# Nanobody edits against a plasmid stabilization protein

The target is a plasmid stabilization protein from Bacteroidota: MKIKPFSTELSDEAEADFDKSYEFYYQDSPKVADTLFIRINLSFENIKQNPKSFPVAHKDVRKYVVKKFPFVIYYRIVDAVIQVAAIFHTSRNSEIWDERI

The starting nanobody, numbered sequentially along its chain, is: QVQLQESGGGLVQPGGSLRLSCAASGRITNLVLSSWFRQAPGKEREFVATAFVAGGRTFYADSVQGRFTVSRDNAKNTVYLQMNSLKPEDTAVYYCAIFIRVTPRNADVYWGQGTQVTVSS

Computed backbone of the complex, before any changes:
Amino acid sequence: MKIKPFSTELSDEAEADFDKSYEFYYQDSPKVADTLFIRINLSFENIKQNPKSFPVAHKDVRKYVVKKFPFVIYYRIVDAVIQVAAIFHTSRNSEIWDERI
Amino acid sequence: QVQLQESGGGLVQPGGSLRLSCAASGRITNLVLSSWFRQAPGKEREFVATAFVAGGRTFYADSVQGRFTVSRDNAKNTVYLQMNSLKPEDTAVYYCAIFIRVTPRNADVYWGQGTQVTVSS
């Protein structure tokens, strides 16, 4: 029996989250901006390998704390798709539950 | 489909040098970057160095800055890690990874099998 691997999809809002943070860091440090790209994509891989291993934050949305970088990823699981709802710096106390979920 | 093989590890004395290679095979399109990571026994895998394909950008973990140099041979789909002034703390299994772009913000990551580097007198 074949099991399809998980894939990752970013919502438009999550793509905007990434772009805003990337551009913010790039102005002063391309290294930090590039670290954001690398750490986020390593996180997607970790989530795909164990999608249900990370804590539920609200309803069906789970929270993944990015390793060695001050970001969190909010996602849900729909079939074989990791749907990324937000990518926030840890300093944001987000109102995500009222706007995106 | 994509496979990575590291080579060049071994035993070396403190202060010595090694050059690691990571050859990628299979169909490789939309390659964004190659990275080196390492994992010492009982520790988590940690970042070492990255080389982006576009723009030739590289960057390093603070612990290896100035001692290690990452480079790419795009024609051979091979990334290298030149390791100089090696310390016992550099002892680890070294893994290469490549990031292949799926969308502008999302990449698939492929890992090699690892090569052992041991720095001891």
């Amino acid at each position: 029996m074949k099991i399809k691997p998980f894939s990752t999809e970013l919502s438009d809002e999550a793509e905007a989250d990434f772009d805003k943070s990337y551009e913010f860091y790039y102005q002063d440090s391309p290294k930090v901006a590039d670290t954001l790209f690398i750490r986020i994509n390593l996180s997607f891989e970790n989530i795909k390998q164990n999608p249900k291993s990370f804590p539920v934050a609200h309803k069906d949305v789970r929270k993944y704390v990015v390793k060695k970088f001050p970001f969190v990823i909010y996602y849900r699981i729909v079939d074989a798709v990791i749907q990324v709802a937000a990518i926030f710096h840890t300093s944001r106390n987000s109102e995500i539950w009222d706007e995106r979920i | 489909q994509v496979q990575l093989q590291e080579s060049g590890g071994g035993l070396v004395q403190p202060g010595g040098s090694l050059r690691l290679s990571c050859a990628a095979s299979g169909r490789i399109t939309n390659l964004v970057l190659s990275s080196w990571f390492r994992q010492a026994p009982g520790k988590e895998r940690e970042f070492v160095a990255t080389a982006f394909v576009a723009g030739g950008r590289t960057f390093y973990a603070d612990s290896v800055q100035g001692r290690f140099t990452v480079s790419r041979d795009n024609a051979k789909n091979t990334v290298y890690l030149q390791m100089n002034s090696l310390k016992p703390e550099d002892t680890a299994v070294y893994y290469c990874a490549i990031f292949i772009r799926v969308t502008p913000r999302n990449a698939d990551v492929y890992w090699g099998q690892g090569t052992q580097v041991t720095v001891s007198s």

All structures and binding effects here are computed estimates, and none has been tested experimentally.

## CDR3 and the target's helical face

Binder F99, in CDR3, packs against target I38, N41 and L42. What does F99I do?

Result: A large predicted loss, so the starting design remains the parent. The variant has no reliable pose. Isoleucine is still hydrophobic, but its shorter, branched side chain probably cannot cover the surface that the ring does.

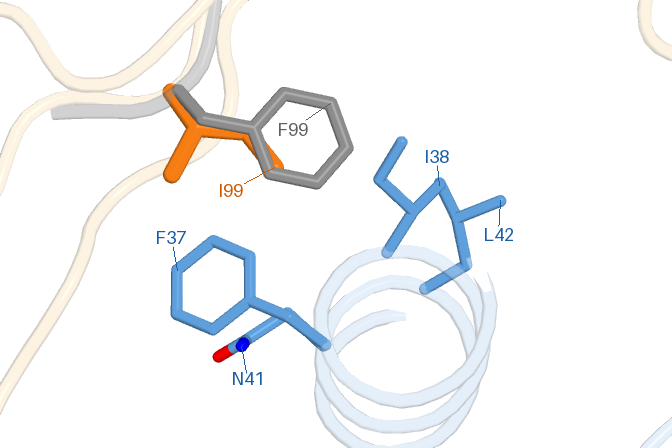
F99I laid onto the parent's pose beside target F37, I38, N41 and L42, with the old side chain gray, the new one orange and target residues blue. Here and below, any dashes link polar atoms that lie close in one sampled model; the text counts only contacts that most of the models share.

Binder N106 hydrogen-bonds to the backbone of target T8 and touches F44, while binder D108 pairs with target K48 but lies near the like-charged E45. How does N106L/D108N fare?

Result: It ranks better and becomes the parent. L106 packs on target T8 and F44, and N108 only grazes E45 and K48. Binder R105 trades its contacts with target E15 for packing on Y22. Better nonpolar packing or relief of charge repulsion could explain the gain, but the two edits cannot be separated.

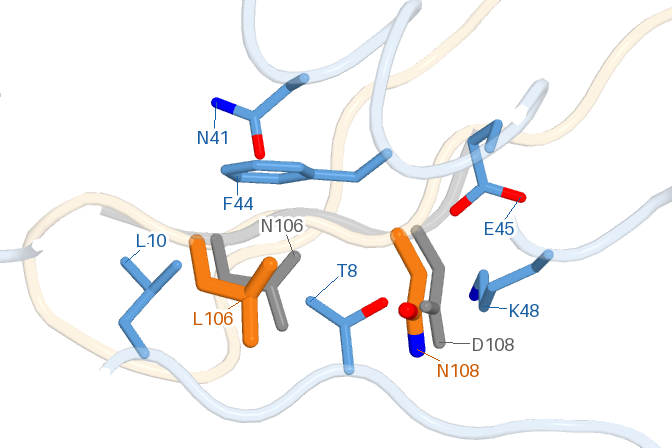
N106L/D108N near target T8, F44, E45 and K48.

Binder L106 now rests against target T8 and F44. What follows from L106G?

Result: A predicted loss, and leucine stays. Glycine only brushes target E15, N41 and F44. Removing the side chain probably leaves this patch uncovered and may loosen the loop.

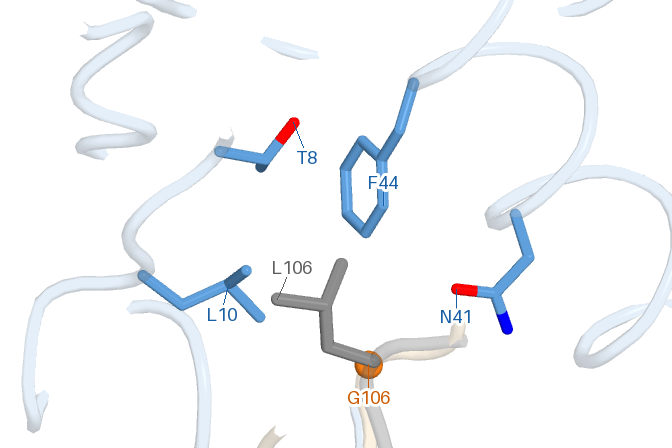
L106G near target T8, L10, N41 and F44.

## The CDR2 side

Binder T50 touches target I38, and binder F59 spans K31, D34 and I38. Where does T50I/F59L rank?

Result: About level with the parent, which is kept. I50 still meets target I38, but L59 reaches only K31. Binder L33 loses target F37, while framework E44 gains a salt bridge to target K67. These changes may offset one another.

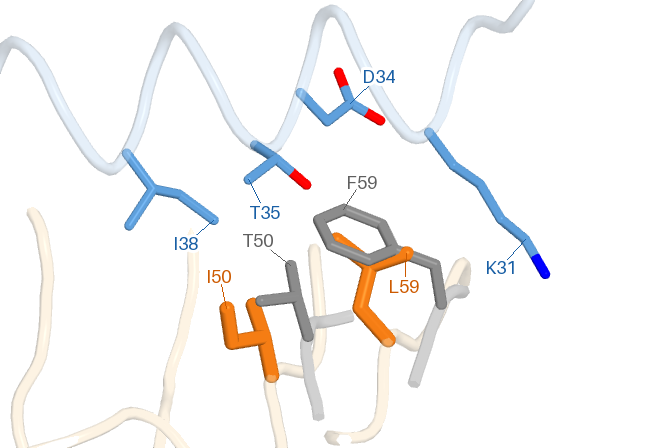
T50I/F59L near target K31, D34, T35 and I38.

## CDR3, from tip to base

Binder R105 packs on target F18, D19 and Y22, forms a salt bridge with D19, and hydrogen-bonds to N41 through its backbone. What is the effect of R105N?

Result: A predicted gain, and N105 is carried forward. It hydrogen-bonds to target E15 and D19, keeping the F18 contact and the backbone bond to N41. A positive charge appears unnecessary despite the acidic neighbors, perhaps because a neutral side chain costs less to strip of water.

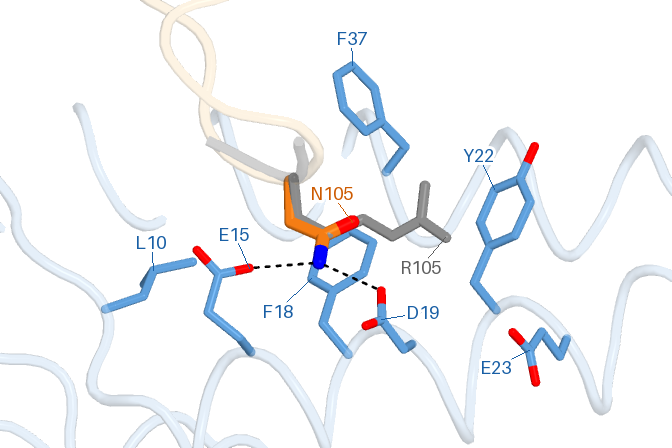
R105N near target E15, F18, D19 and Y22.

The ring of binder F99 still covers target I38, N41 and L42. How does F99V compare?

Result: It ranks far worse, with no dependable pose, and is dropped. Like isoleucine, valine branches close to the backbone and probably lacks the reach needed here.

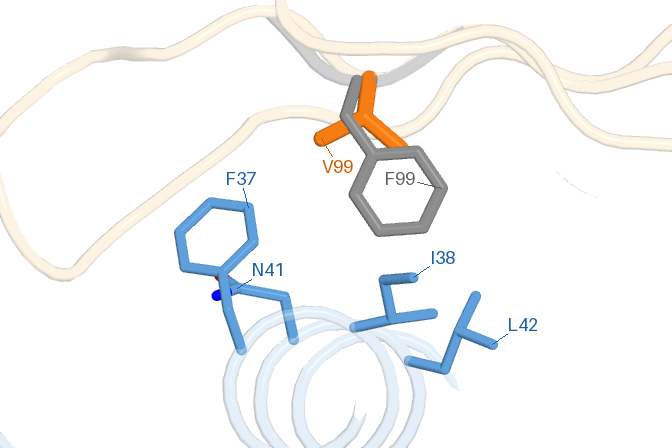
F99V near target F37, I38, N41 and L42.

F99G removes the side chain facing those same three target residues. What happens?

Result: The predicted loss is large, and the parent stands. No convincing complex emerges, plausibly because glycine leaves a cavity and makes the base of CDR3 more flexible.

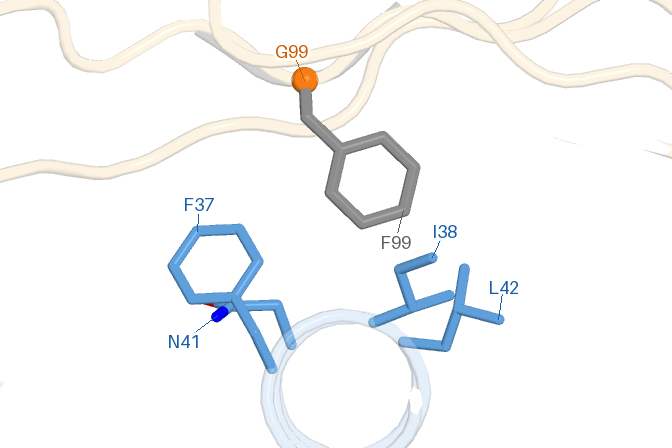
F99G laid onto the parent's pose beside target F37, I38, N41 and L42.

Binder L106 contacts target T8 and F44. What does L106H bring?

Result: The ranking is essentially unchanged, so leucine is retained. Histidine keeps both contacts and adds target L10. New hydrogen bonds involving backbone atoms link binder Y60 to target K31 and binder N105 to target E15. The extra contacts yield no clear advantage, but the site seems to accept a modest polar ring.

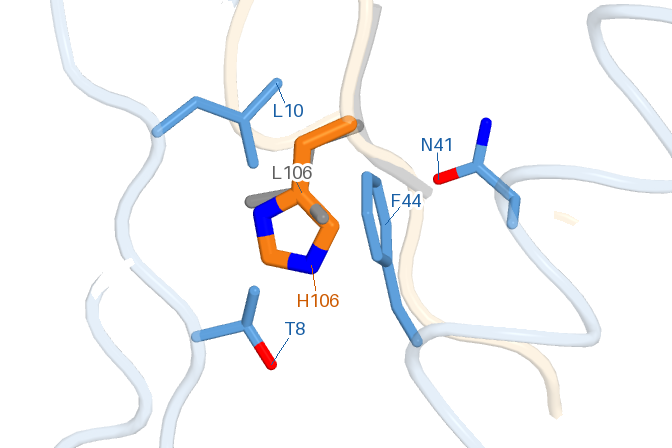
L106H near target T8, L10, N41 and F44.

Next to binder L106 and its T8 and F44 contacts on the target, binder A107 makes a backbone hydrogen bond to target N41. How does L106P/A107Q do?

Result: It ranks far worse and is discarded, with no pose that can be trusted. Proline may distort the loop, or glutamine may crowd the target's helix. Either edit could be responsible.

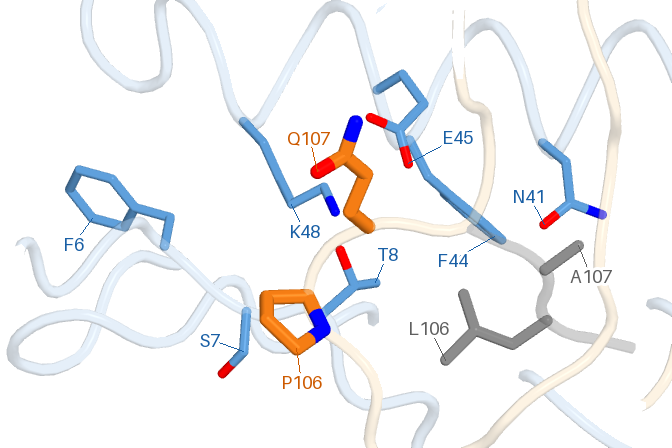
L106P/A107Q laid onto the parent's pose beside target T8, N41, F44 and K48.

## CDR2 and CDR3 together

Binder F52, in CDR2, lies against target D34, and binder F99 against I38, N41 and L42. What comes of F52M/F99Q?

Result: A large predicted loss leaves the parent in place. The binding pose is unresolved. The earlier edits at 99 make glutamine the likelier cause, though this pair does not isolate it.

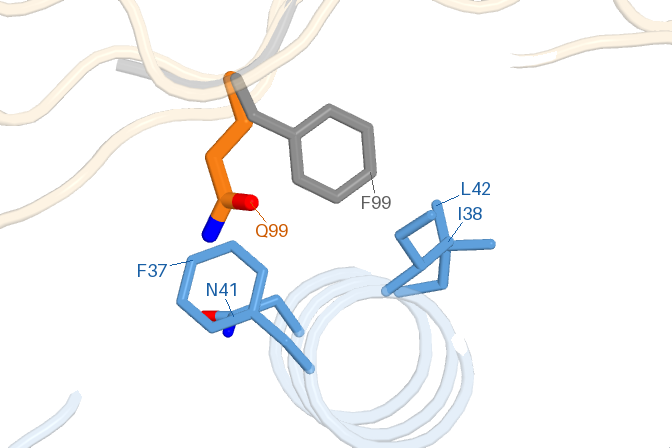
F99Q, one edit of the pair, laid onto the parent's pose beside target F37, I38, N41 and L42.

Binder F52 touches target D34, while binder N105 hydrogen-bonds to E15, D19 and N41 and packs on F18. What about F52M/N105W?

Result: This variant ranks better, and both edits enter the parent. M52 still touches target D34. W105 spreads across target E15, F18, D19, Y22 and F37, keeping its backbone bond to N41. Binder R57 gains target Y26 and P30, and binder A107 gains target F37, while binder V109 loses a backbone bond to E45. Tryptophan's broad ring plausibly suits this aromatic patch, although methionine may share the credit.

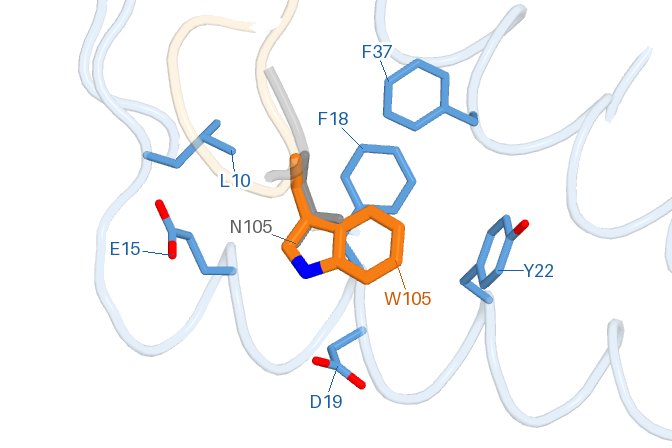
N105W, one edit of the pair, near target E15, F18, D19, Y22 and F37.

Binder R57 hydrogen-bonds to target Y26, packs on P30 and forms a salt bridge with D34. Binder F99 still meets target I38, N41 and L42. How does R57K/F99Y rank?

Result: Far worse, so neither edit is kept. The model finds no credible pose. Tyrosine's hydroxyl may not fit, or lysine may fail to reproduce arginine's several contacts, and the pair cannot distinguish these explanations.

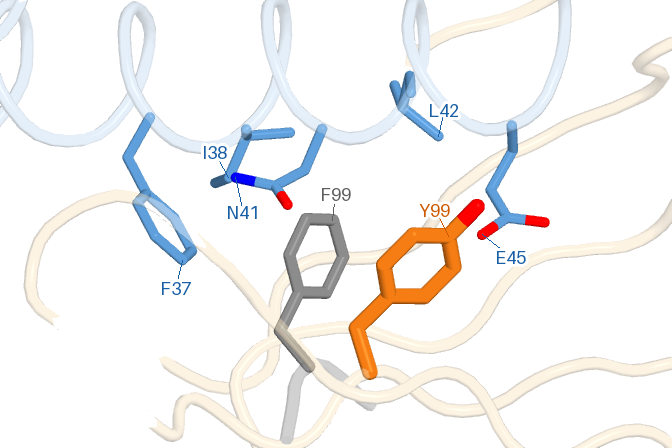
F99Y, one edit of the pair, near target I38, N41, L42 and E45.

## CDR3 and its neighboring loops

Binder L106 packs on target T8 and F44, and binder A107 touches target F37 and bonds to N41 through its backbone. What does L106Y/A107H change?

Result: It is a predicted loss, and the parent is unchanged. Y106 adds target L10 and a hydrogen bond to K48, and H107 adds packing on N41, but binder V32 in CDR1 loses target F37. The added bulk may displace CDR1, though the contacts alone do not settle the cause.

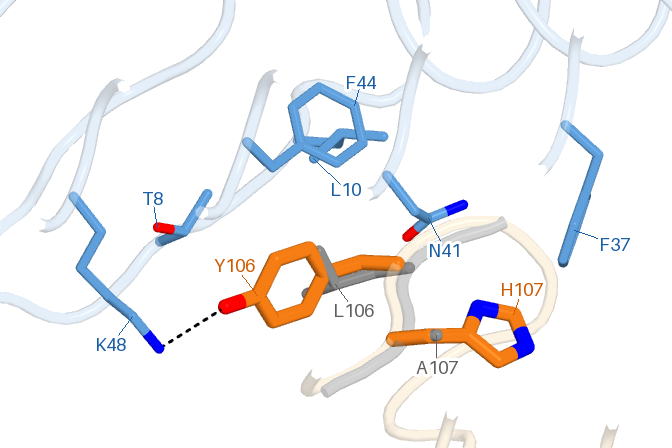
L106Y/A107H near target T8, L10, F37, N41, F44 and K48.

Binder M52 sits against target D34, and binder V109 against L42 and E45. How does M52P/V109T turn out?

Result: It ranks far worse and is set aside. P52 makes no consistent target contact, T109 retains only E45, and binder T50 loses target I38. New hydrogen bonds from binder R57 to target Y22, and from binder T103 and W105 to target E15, do not compensate. Proline may reshape CDR2, while threonine may suit target L42 less well than valine.

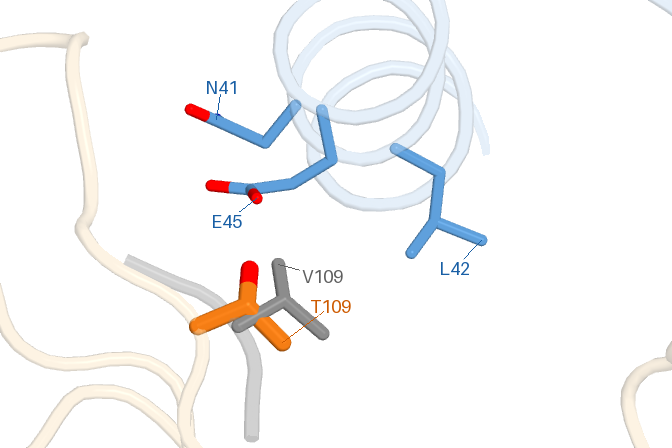
V109T, one edit of the pair, near target N41, L42 and E45.

In CDR1, binder L33 packs on target F37 and I38, while binder S35 hardly reaches I38. What is the outcome of L33I/S35Y?

Result: A large predicted loss, and the parent holds. I33 keeps both contacts and Y35 reaches target L42, but binder F37 loses L42, binder T50 loses I38, and binder R57 loses its bond to Y26. New contacts from binder M52 to target I38, and binder W105 to target L10 and E15, fail to offset this. Tyrosine may crowd out established packing, though it is not tested alone.

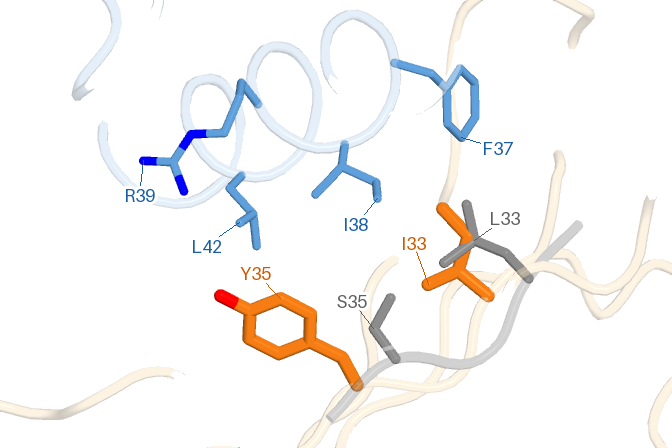
L33I/S35Y near target F37, I38, R39 and L42.

Binder L33 and F99 both touch target I38, with L33 also on target F37 and F99 on N41 and L42. How does L33R/F99L fare?

Result: The variant ranks far worse, lacks a reliable pose and is not adopted. Placing a charge on this hydrophobic patch and removing the ring could each be costly.

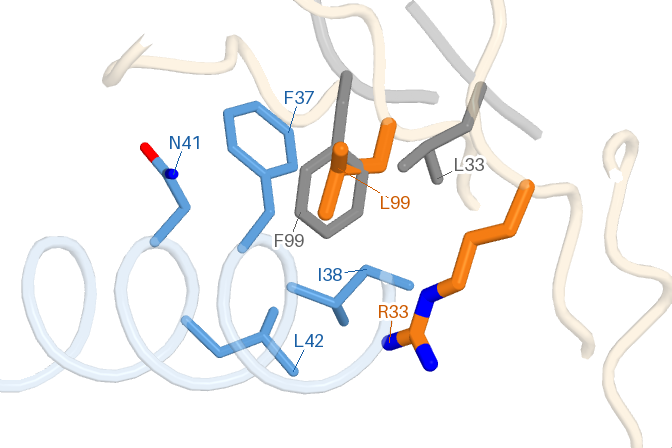
L33R/F99L near target F37, I38, N41 and L42.

## The whole interface

The best design carries F52M/R105W/N106L/D108N relative to the start. It ranks far better than the starting nanobody and has a confidently predicted interface.

Its sequence is: QVQLQESGGGLVQPGGSLRLSCAASGRITNLVLSSWFRQAPGKEREFVATAMVAGGRTFYADSVQGRFTVSRDNAKNTVYLQMNSLKPEDTAVYYCAIFIRVTPWLANVYWGQGTQVTVSS

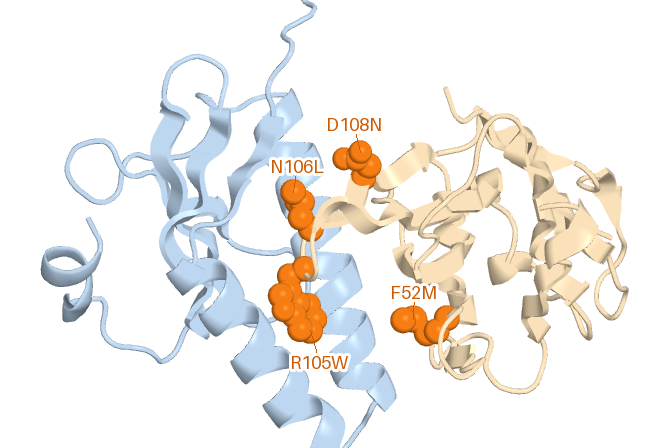
The final complex, with the target pale blue, the binder pale orange and side chains that differ from the start as orange spheres.

The predictions favor close nonpolar packing on target F37, I38 and L42, supplied by binder V32, L33, F37, T50, F59, F99 and V109. Phenylalanine at 99 looks especially important, since every variant replacing it ranks far worse, including three with no other edit.

At the CDR3 tip, they favor a neutral residue at binder 105, with tryptophan covering target F18, Y22 and F37 in the best design. Binder 106 suits a medium-sized side chain, leucine or histidine, against target T8 and F44. Alanine at 107 and neutral asparagine at 108 accompany these, and the backbones of 105 and 107 bond to target N41. On the CDR2 side, binder M52 packs on target D34, and binder R57 pairs with it.

The predictions disfavor replacing F99 or stripping 106 to glycine. On the weaker evidence of paired edits, they also disfavor proline at 52 or 106, arginine at 33, and bulky residues at 35 or 107.